The target is the LPS-assembly lipoprotein LptE from Marinobacter.

Target sequence: MGKIDVREPEQADYILRLRGFRQDRRASAITVQAAAAEYTLRQTVDMDVLTRDDLPLIAETRLNSSETYRYDETNVLAKQREEEELRQQLYDRLAQQIIFRLAPLTDSRVTQLREQAVKDQEQDTR

Starting binder sequence: SKLTEEVFEAAKKIVEEAKKEGKSKKETLKEAHKEVEKMLEENDAYDPDVLLYLVVRIILLLNQ

Predicted complex (target, then binder):
């Protein structure tokens, strides 16, 4: 599993963790001859955010992106390029979802969440 | 890692040059994403979690 660090250099340090990326492709429609007519491509990743001290700022959540595309060309090479571009677009969509989840983390909000997480840990260790 | 930061520095240059040329954000992201993936593969360091992290950083850079 990969672990990734992101730091805001000025006032708050946090670590974005992305783990368990996976992609699957499956037929989602078939022709009368039982050949695939549509495919669905899906990408999934788990994310969370911690302070440098491993205090949770954003609880772990699972993010998905997916798209269905039709088998409507006779040119296999062009179809492979279309799938590769779609794979890249789905990656970009996942990244945009991650950024949306990070947007509420302002310096003051991170400070508040760190303080609450410390309090929660102190209560649990009694 | 050192390699991850070297790869991101290459992506930053692509973004900076694209801004000077007035390229769209969409076109710039497509180019930078492809280059980062290629560099990871060439260095036998491809990891889809690392790639996704780098794409996040590129999009943040484009939005500055």
């Amino acid at each position: 599993m990969g672990k990734i660090d992101v730091r805001e250099p000025e006032q708050a340090d946090y670590i974005l963790r992305l783990r368990g990326f996976r992609q699957d492709r499956r037929a989602s429609a078939i022709t009368v001859q039982a050949a695939a007519a549509e495919y669905t491509l899906r990408q999934t990743v788990d994310m969370d955010v911690l302070t440098r001290d491993d205090l949770p700022l954003i609880a772990e959540t699972r993010l998905n992106s997916s798209e269905t595309y039709r088998y409507d060309e006779t040119n296999v090479l062009a179809k492979q390029r279309e799938e590769e571009e779609l794979r890249q677009q789905l990656y970009d969509r996942l990244a945009q979802q991650i950024i949306f989840r990070l947007a509420p983390l302002t310096d003051s909000r991170v400070t508040q969440l760190r303080e609450q997480a410390v309090k929660d840990q102190e209560q649990d260790t009694r | 890692s050192k390699l991850t930061e070297e790869v991101f520095e290459a992506a930053k240059k692509i973004v900076e040059e694209a801004k000077k040329e007035g390229k769209s954000k969409k076109e710039t992201l497509k180019e930078a994403h492809k280059e980062v993936e290629k560099m990871l593969e060439e260095n036998d360091a491809y990891d889809p979690d690392v790639l996704l992290y780098l794409v996040v950083r590129i999009i943040l850079l484009l939005n500055q």

All structures and binding outcomes described here are computed predictions, not measurements.

## Mutant 1: H33L+L52A+V56F

Binder H33 packs against target Q88 and Y91 and hydrogen-bonds to D92. Binder L52 contacts target L18, V45, Y91, L94, A95 and I98, while binder V56 meets A95, I98 and I99. Versus the starting design, this variant is probably a far weaker binder. No reliable pose emerges. Lost packing or crowding could be responsible, but the substitutions cannot be separated.

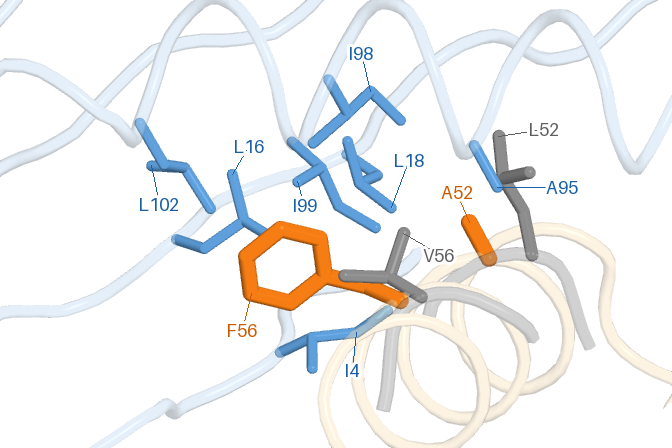
V56F and L52A overlaid on the earlier pose near target A95, I98 and I99, with old side chains gray, new ones orange and target residues blue. Here and below, any dashes link polar atoms that lie close in one sampled model; the text goes by what most predictions agree on, which may be fewer bonds.

## Mutant 2: D49N

Binder D49, in helix 3, rests against target L18 and R19 and hydrogen-bonds to the F21 backbone. D49N is expected to raise affinity, and becomes the incumbent. Asparagine keeps these contacts and adds a hydrogen bond to the target G20 backbone, while binder Y46 gains one to target Y91. A neutral hydrogen-bond donor may suit this backbone better than a carboxylate.

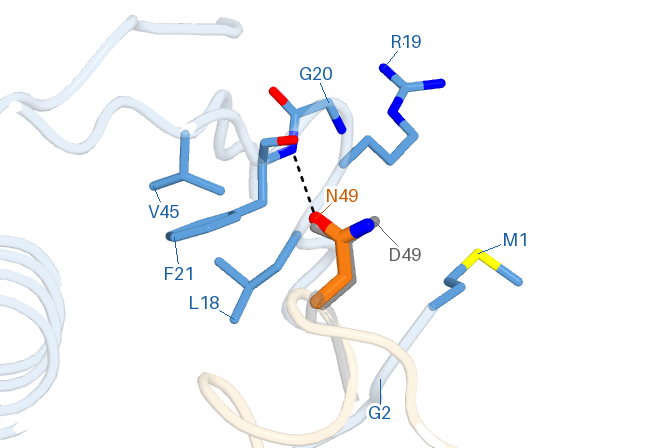
D49N beside target L18, R19, G20 and F21.

## Mutant 3: H33Q

Binder H33, in helix 2, touches target Q88, Y91 and D92. After H33Q, predicted affinity is much lower. Glutamine only hydrogen-bonds to Q88, and binder L29 and V55 lose their packing on target D92 and A95. The ring may help seat both helices.

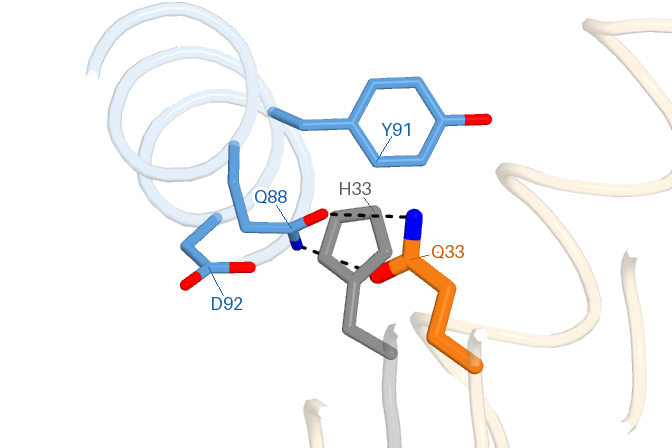
H33Q with target Q88, Y91 and D92.

## Mutant 4: N49S

Binder N49 contacts target L18 through F21. With N49S, the target is predicted to find the binder an essentially unchanged partner, and asparagine stays. Serine hydrogen-bonds to the L18 backbone instead, and binder K30 gains a hydrogen bond with target Q88. A neutral polar group seems to matter more than its exact partner.

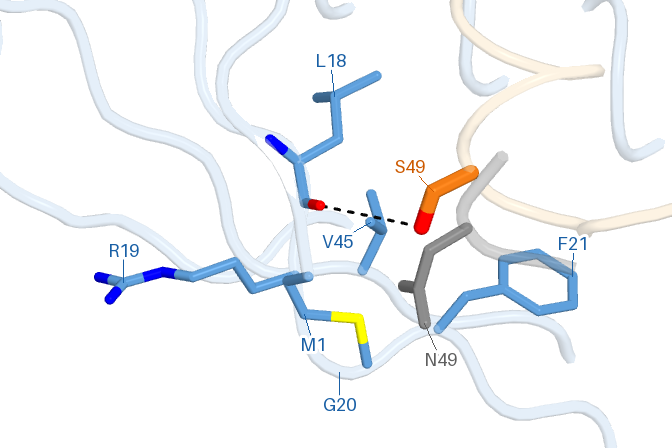
N49S alongside target L18, R19, G20 and F21.

## Mutant 5: H33S

The imidazole of binder H33 lies against target Q88 and Y91 and bonds to D92. In the model, H33S seems strongly unfavorable to binding. Serine makes no stable contact, and the same packing by binder L29 and V55 disappears. It is probably too short to replace the ring.

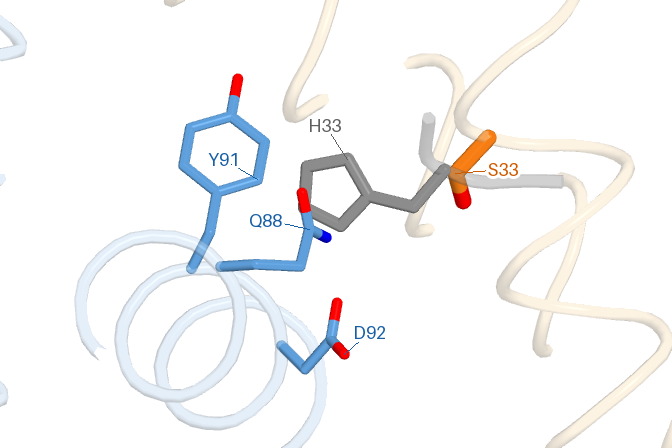
H33S near target Q88, Y91 and D92.

## Mutant 6: L60I

Binder L60, late in helix 3, packs against target I99. Versus the incumbent, the L60I variant is probably the stronger binder, and it is carried forward. Isoleucine touches the same residue, so the contacts do not explain the gain, although its branching may fit better.

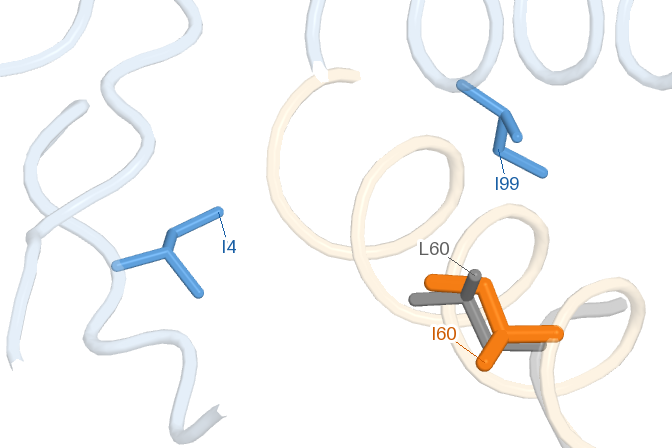
L60I with target I4 and I99.

## Mutant 7: Y46V

Binder loop residue Y46 now only grazes target Y91. Y46V is expected to leave affinity about intact, and is not adopted. Valine has no persistent contact, suggesting that the tyrosine contributes little.

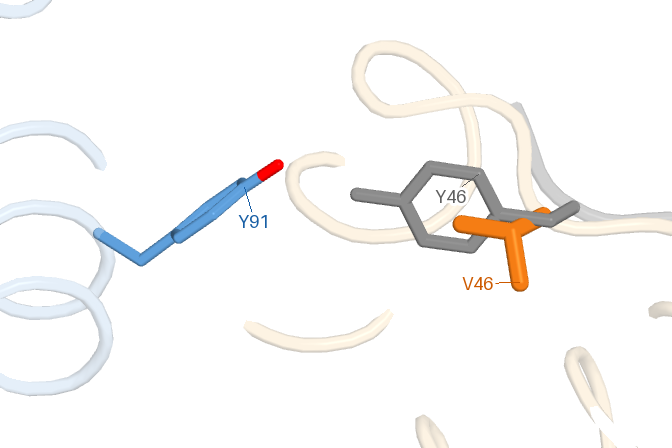
Y46V near target Y91.

## Mutant 8: D47I

Binder D47, in the loop just before helix 3, rests on target M1. After D47I, computed affinity is far lower. Isoleucine has no stable contact, the binder shifts, and the salt bridge from binder K30 to target E85 is lost. Aspartate often caps the start of a helix, a role isoleucine could not fill.

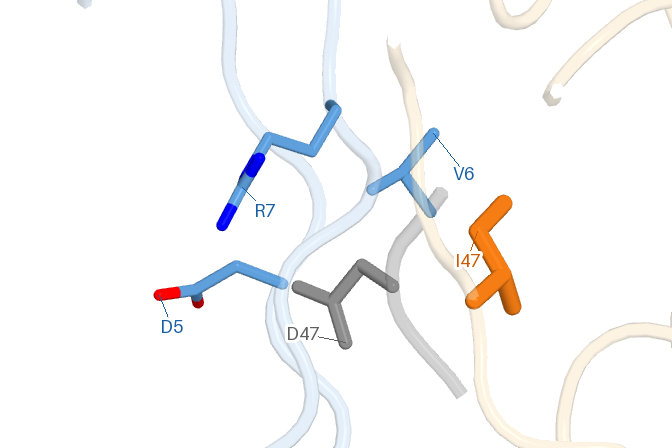
D47I with target D5, V6 and R7, the old binder overlaid on the new pose.

## Mutant 9: N49W+L52R+I60N

Binder N49 meets target L18, R19 and F21, binder L52 occupies the hydrophobic patch around L18, V45 and L94, and binder I60 touches I99. With these substitutions, the target is predicted to find the binder a much looser partner. The complex cannot be modelled confidently. Added bulk, buried charge and lost nonpolar contact are all plausible causes.

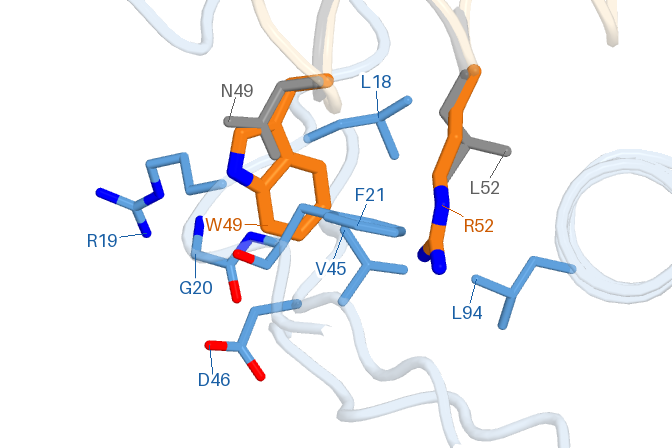
N49W and L52R overlaid on the earlier pose near target L18, F21, V45 and L94.

## Mutant 10: V50Y

Binder V50, in helix 3, brushes target I4. V50Y seems unfavorable to predicted binding. Tyrosine finds no lasting contact. Losing so marginal an interaction hardly explains the decline, though the larger ring may be awkward to accommodate.

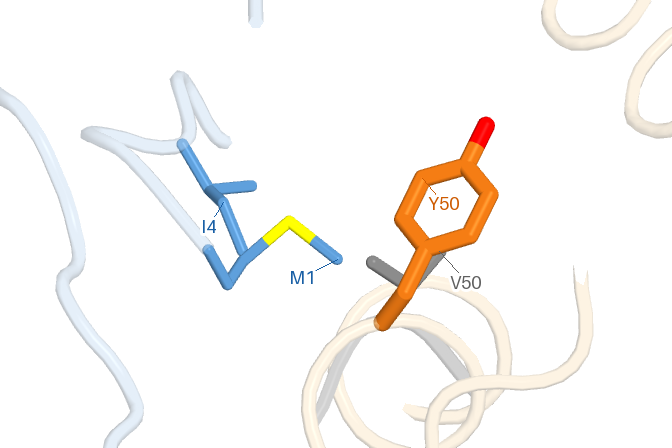
V50Y near target M1 and I4.

## Mutant 11: E37N

Binder E37, in helix 2, lies near the like-charged target E84, and in the starting design also pairs with R87. Versus the incumbent, the E37N variant is probably a much weaker binder. Asparagine makes no stable contact. Relief of repulsion would suggest the opposite outcome; lost attraction to R87 or asparagine's poor helix propensity may outweigh it.

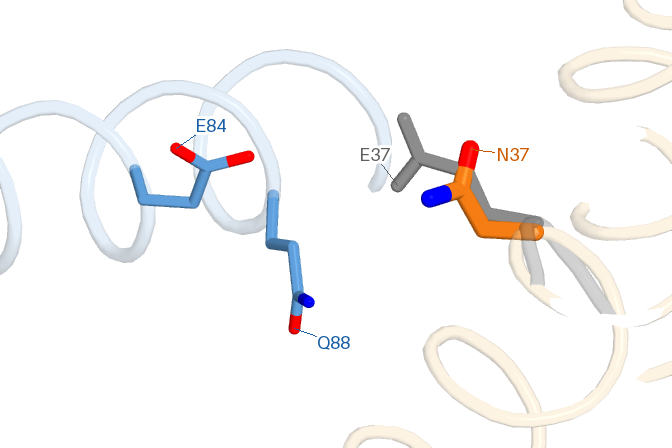
E37N with target E84 and Q88.

## Mutant 12: K30H+H33F+E35K

In helix 2, binder K30 forms a salt bridge with target E85, binder H33 contacts Q88, Y91 and D92, and binder E35 has no regular partner. The combination is expected to raise affinity, and all three substitutions enter the incumbent. H30 packs against and hydrogen-bonds to Q88, F33 lies on Q88 and Y91, and K35 makes no stable contact. Binder I59 gains packing on target D92. Ring packing may compensate for the lost polar bonds, but no single substitution can be credited.

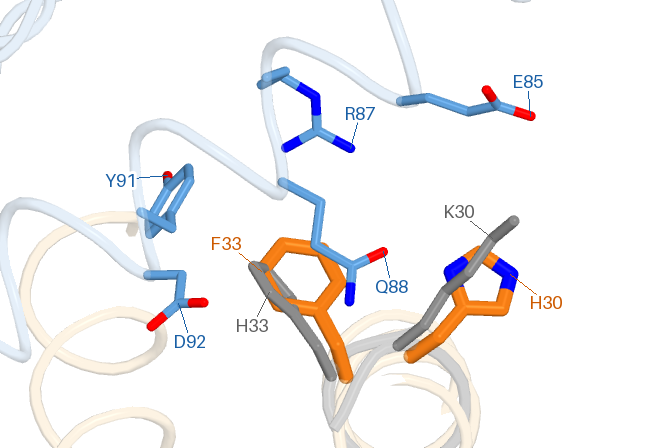
H33F and K30H facing target E85, Q88, Y91 and D92.

## Mutant 13: D47G

Binder D47 makes only glancing contact with target M1. After D47G, predicted affinity is much lower. No dependable pose is found. As with isoleucine, the loss exceeds what this contact suggests, consistent with aspartate organizing the binder's loop and the start of helix 3.

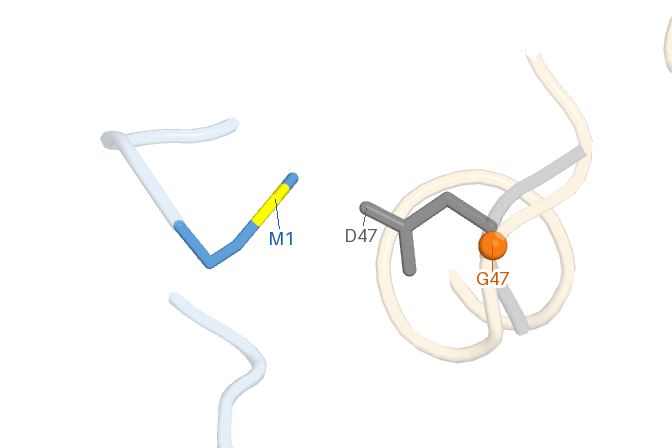
D47G overlaid on the earlier pose beside target M1.

## Mutant 14: E5Q

Binder E5, in helix 1, has no stable target contact. With E5Q, the target is predicted to find the binder much the same partner, and the incumbent stands. Glutamine also stays out of the interface, which likely explains the indifference.

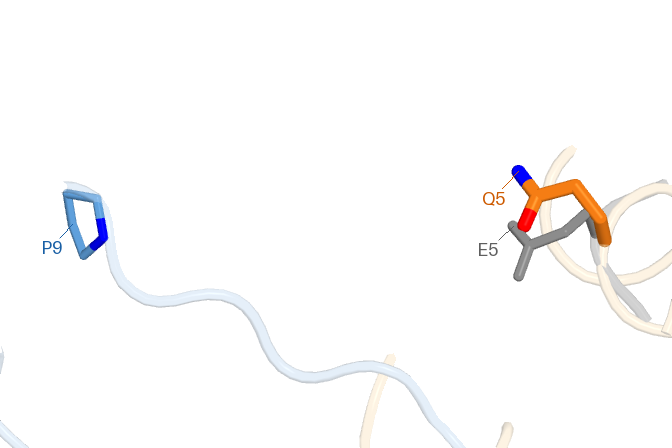
E5Q with target P9.

## Mutant 15: F33Y+L52K+I60E

Binder F33 packs on target Q88 and Y91, binder L52 on the hydrophobic patch, and binder I60 on I99. Together, the substitutions seem highly unfavorable to predicted binding. The binder has no well-defined placement. Two charges facing nonpolar surface are a likely cause, though their individual effects are unresolved.

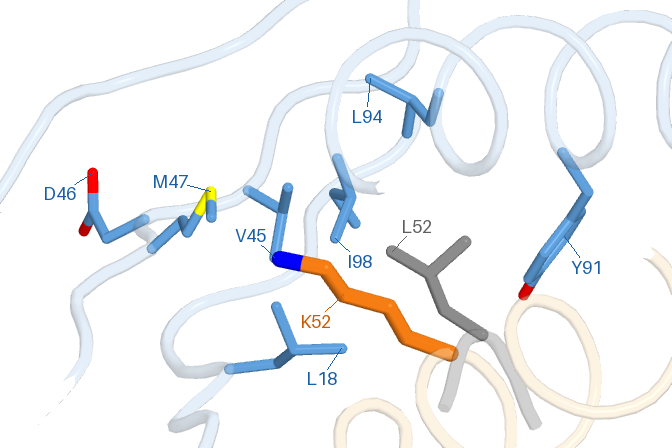
L52K overlaid on the earlier pose among target L18, V45, Y91, L94 and I98.

## Mutant 16: F33Y

The ring of binder F33 rests on target Q88 and Y91. Versus the incumbent, the F33Y variant is probably the weaker binder. Tyrosine keeps both contacts but gains no hydrogen bond to the target, so its hydroxyl may be desolvated without compensation.

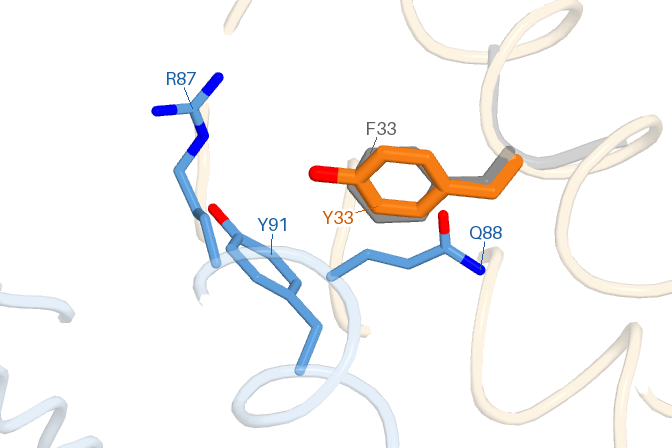
F33Y against target R87, Q88 and Y91.

## Mutant 17: H30K+E37L+Y53I

Binder H30 engages target Q88, and binder E37 now forms a salt bridge with R87. Binder Y53 packs on target I4 and D5 and hydrogen-bonds to the D5 backbone. This set is expected to lower affinity sharply. No reliable pose results. Several polar interactions are put at risk together, so none can be singled out.

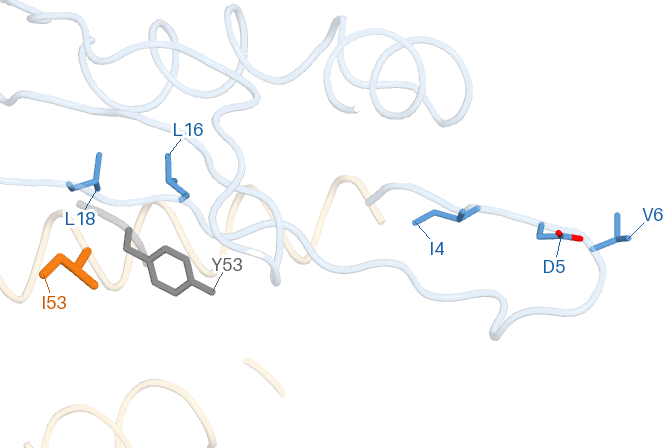
Y53I near target I4, D5 and V6.

## Mutant 18: L52R

Binder L52 sits among target L18, V45, Y91, L94, A95 and I98. After L52R, computed affinity is far lower. The binder can no longer be placed with confidence, probably because a long, charged side chain cannot fit this nonpolar site. This substitution alone could account for the outcome of mutant 9.

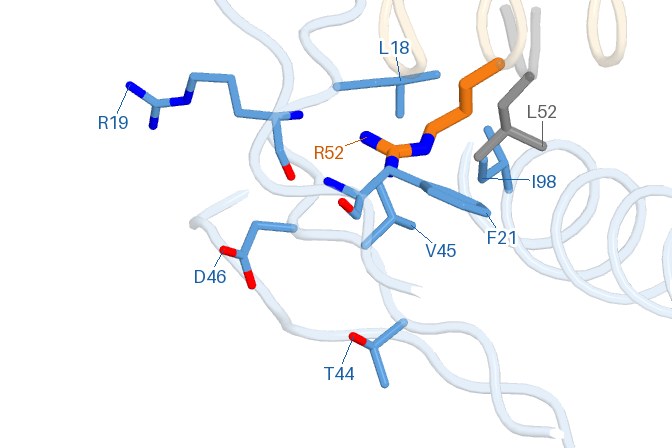
L52R overlaid on the earlier pose near target L18, V45 and I98.

## Mutant 19: P48I+L51M+I60E

In helix 3, binder P48, L51 and I60 pack on target F21, Y91 and I99, respectively. With these substitutions, the target is predicted to find the binder a far looser partner. The pose is unresolved. A charge beside I99 or a more flexible helix start may contribute, but neither is tested alone.

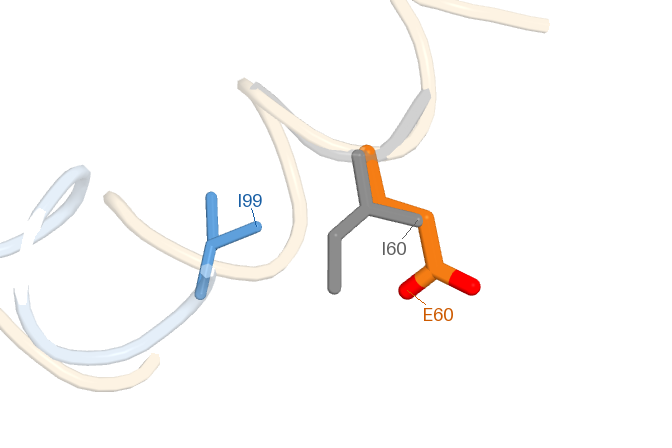
I60E overlaid on the earlier pose beside target I99.

## Final design and target preferences

The best design is mutant 12, which carries K30H+H33F+E35K+D49N+L60I. It has a confidently modelled interface and is predicted to bind far better than the starting design.

Final binder sequence: SKLTEEVFEAAKKIVEEAKKEGKSKKETLHEAFKKVEKMLEENDAYDPNVLLYLVVRIIILLNQ

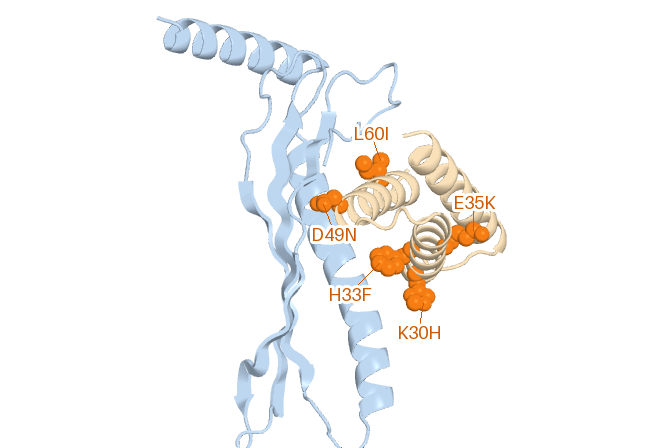
The final complex, with the target pale blue, the binder pale orange and side chains that differ from the start as orange spheres.

The predictions favor a nonpolar face on binder helix 3, centered on L52 in the patch formed by target L18, V45, Y91, L94, A95 and I98. Binder P48, L51, V56, I59 and I60 extend that face, with isoleucine preferred to leucine at 60. Binder position 49 suits a neutral hydrogen-bonding residue, asparagine or serine, beside the backbone of target residues 18 to 21. Binder Y53 contacts target I4 and D5, though it is never varied alone.

On binder helix 2, the predictions favor a ring at 33 against target Q88 and Y91, best realized as phenylalanine in the design that also has H30. They also favor keeping binder E37 near target R87, and binder D47 despite its sparse contacts. They disfavor charge at binder position 52, glutamine, serine or tyrosine at 33, and tyrosine at 50, whereas positions 5 and 46 tolerate the substitutions tried.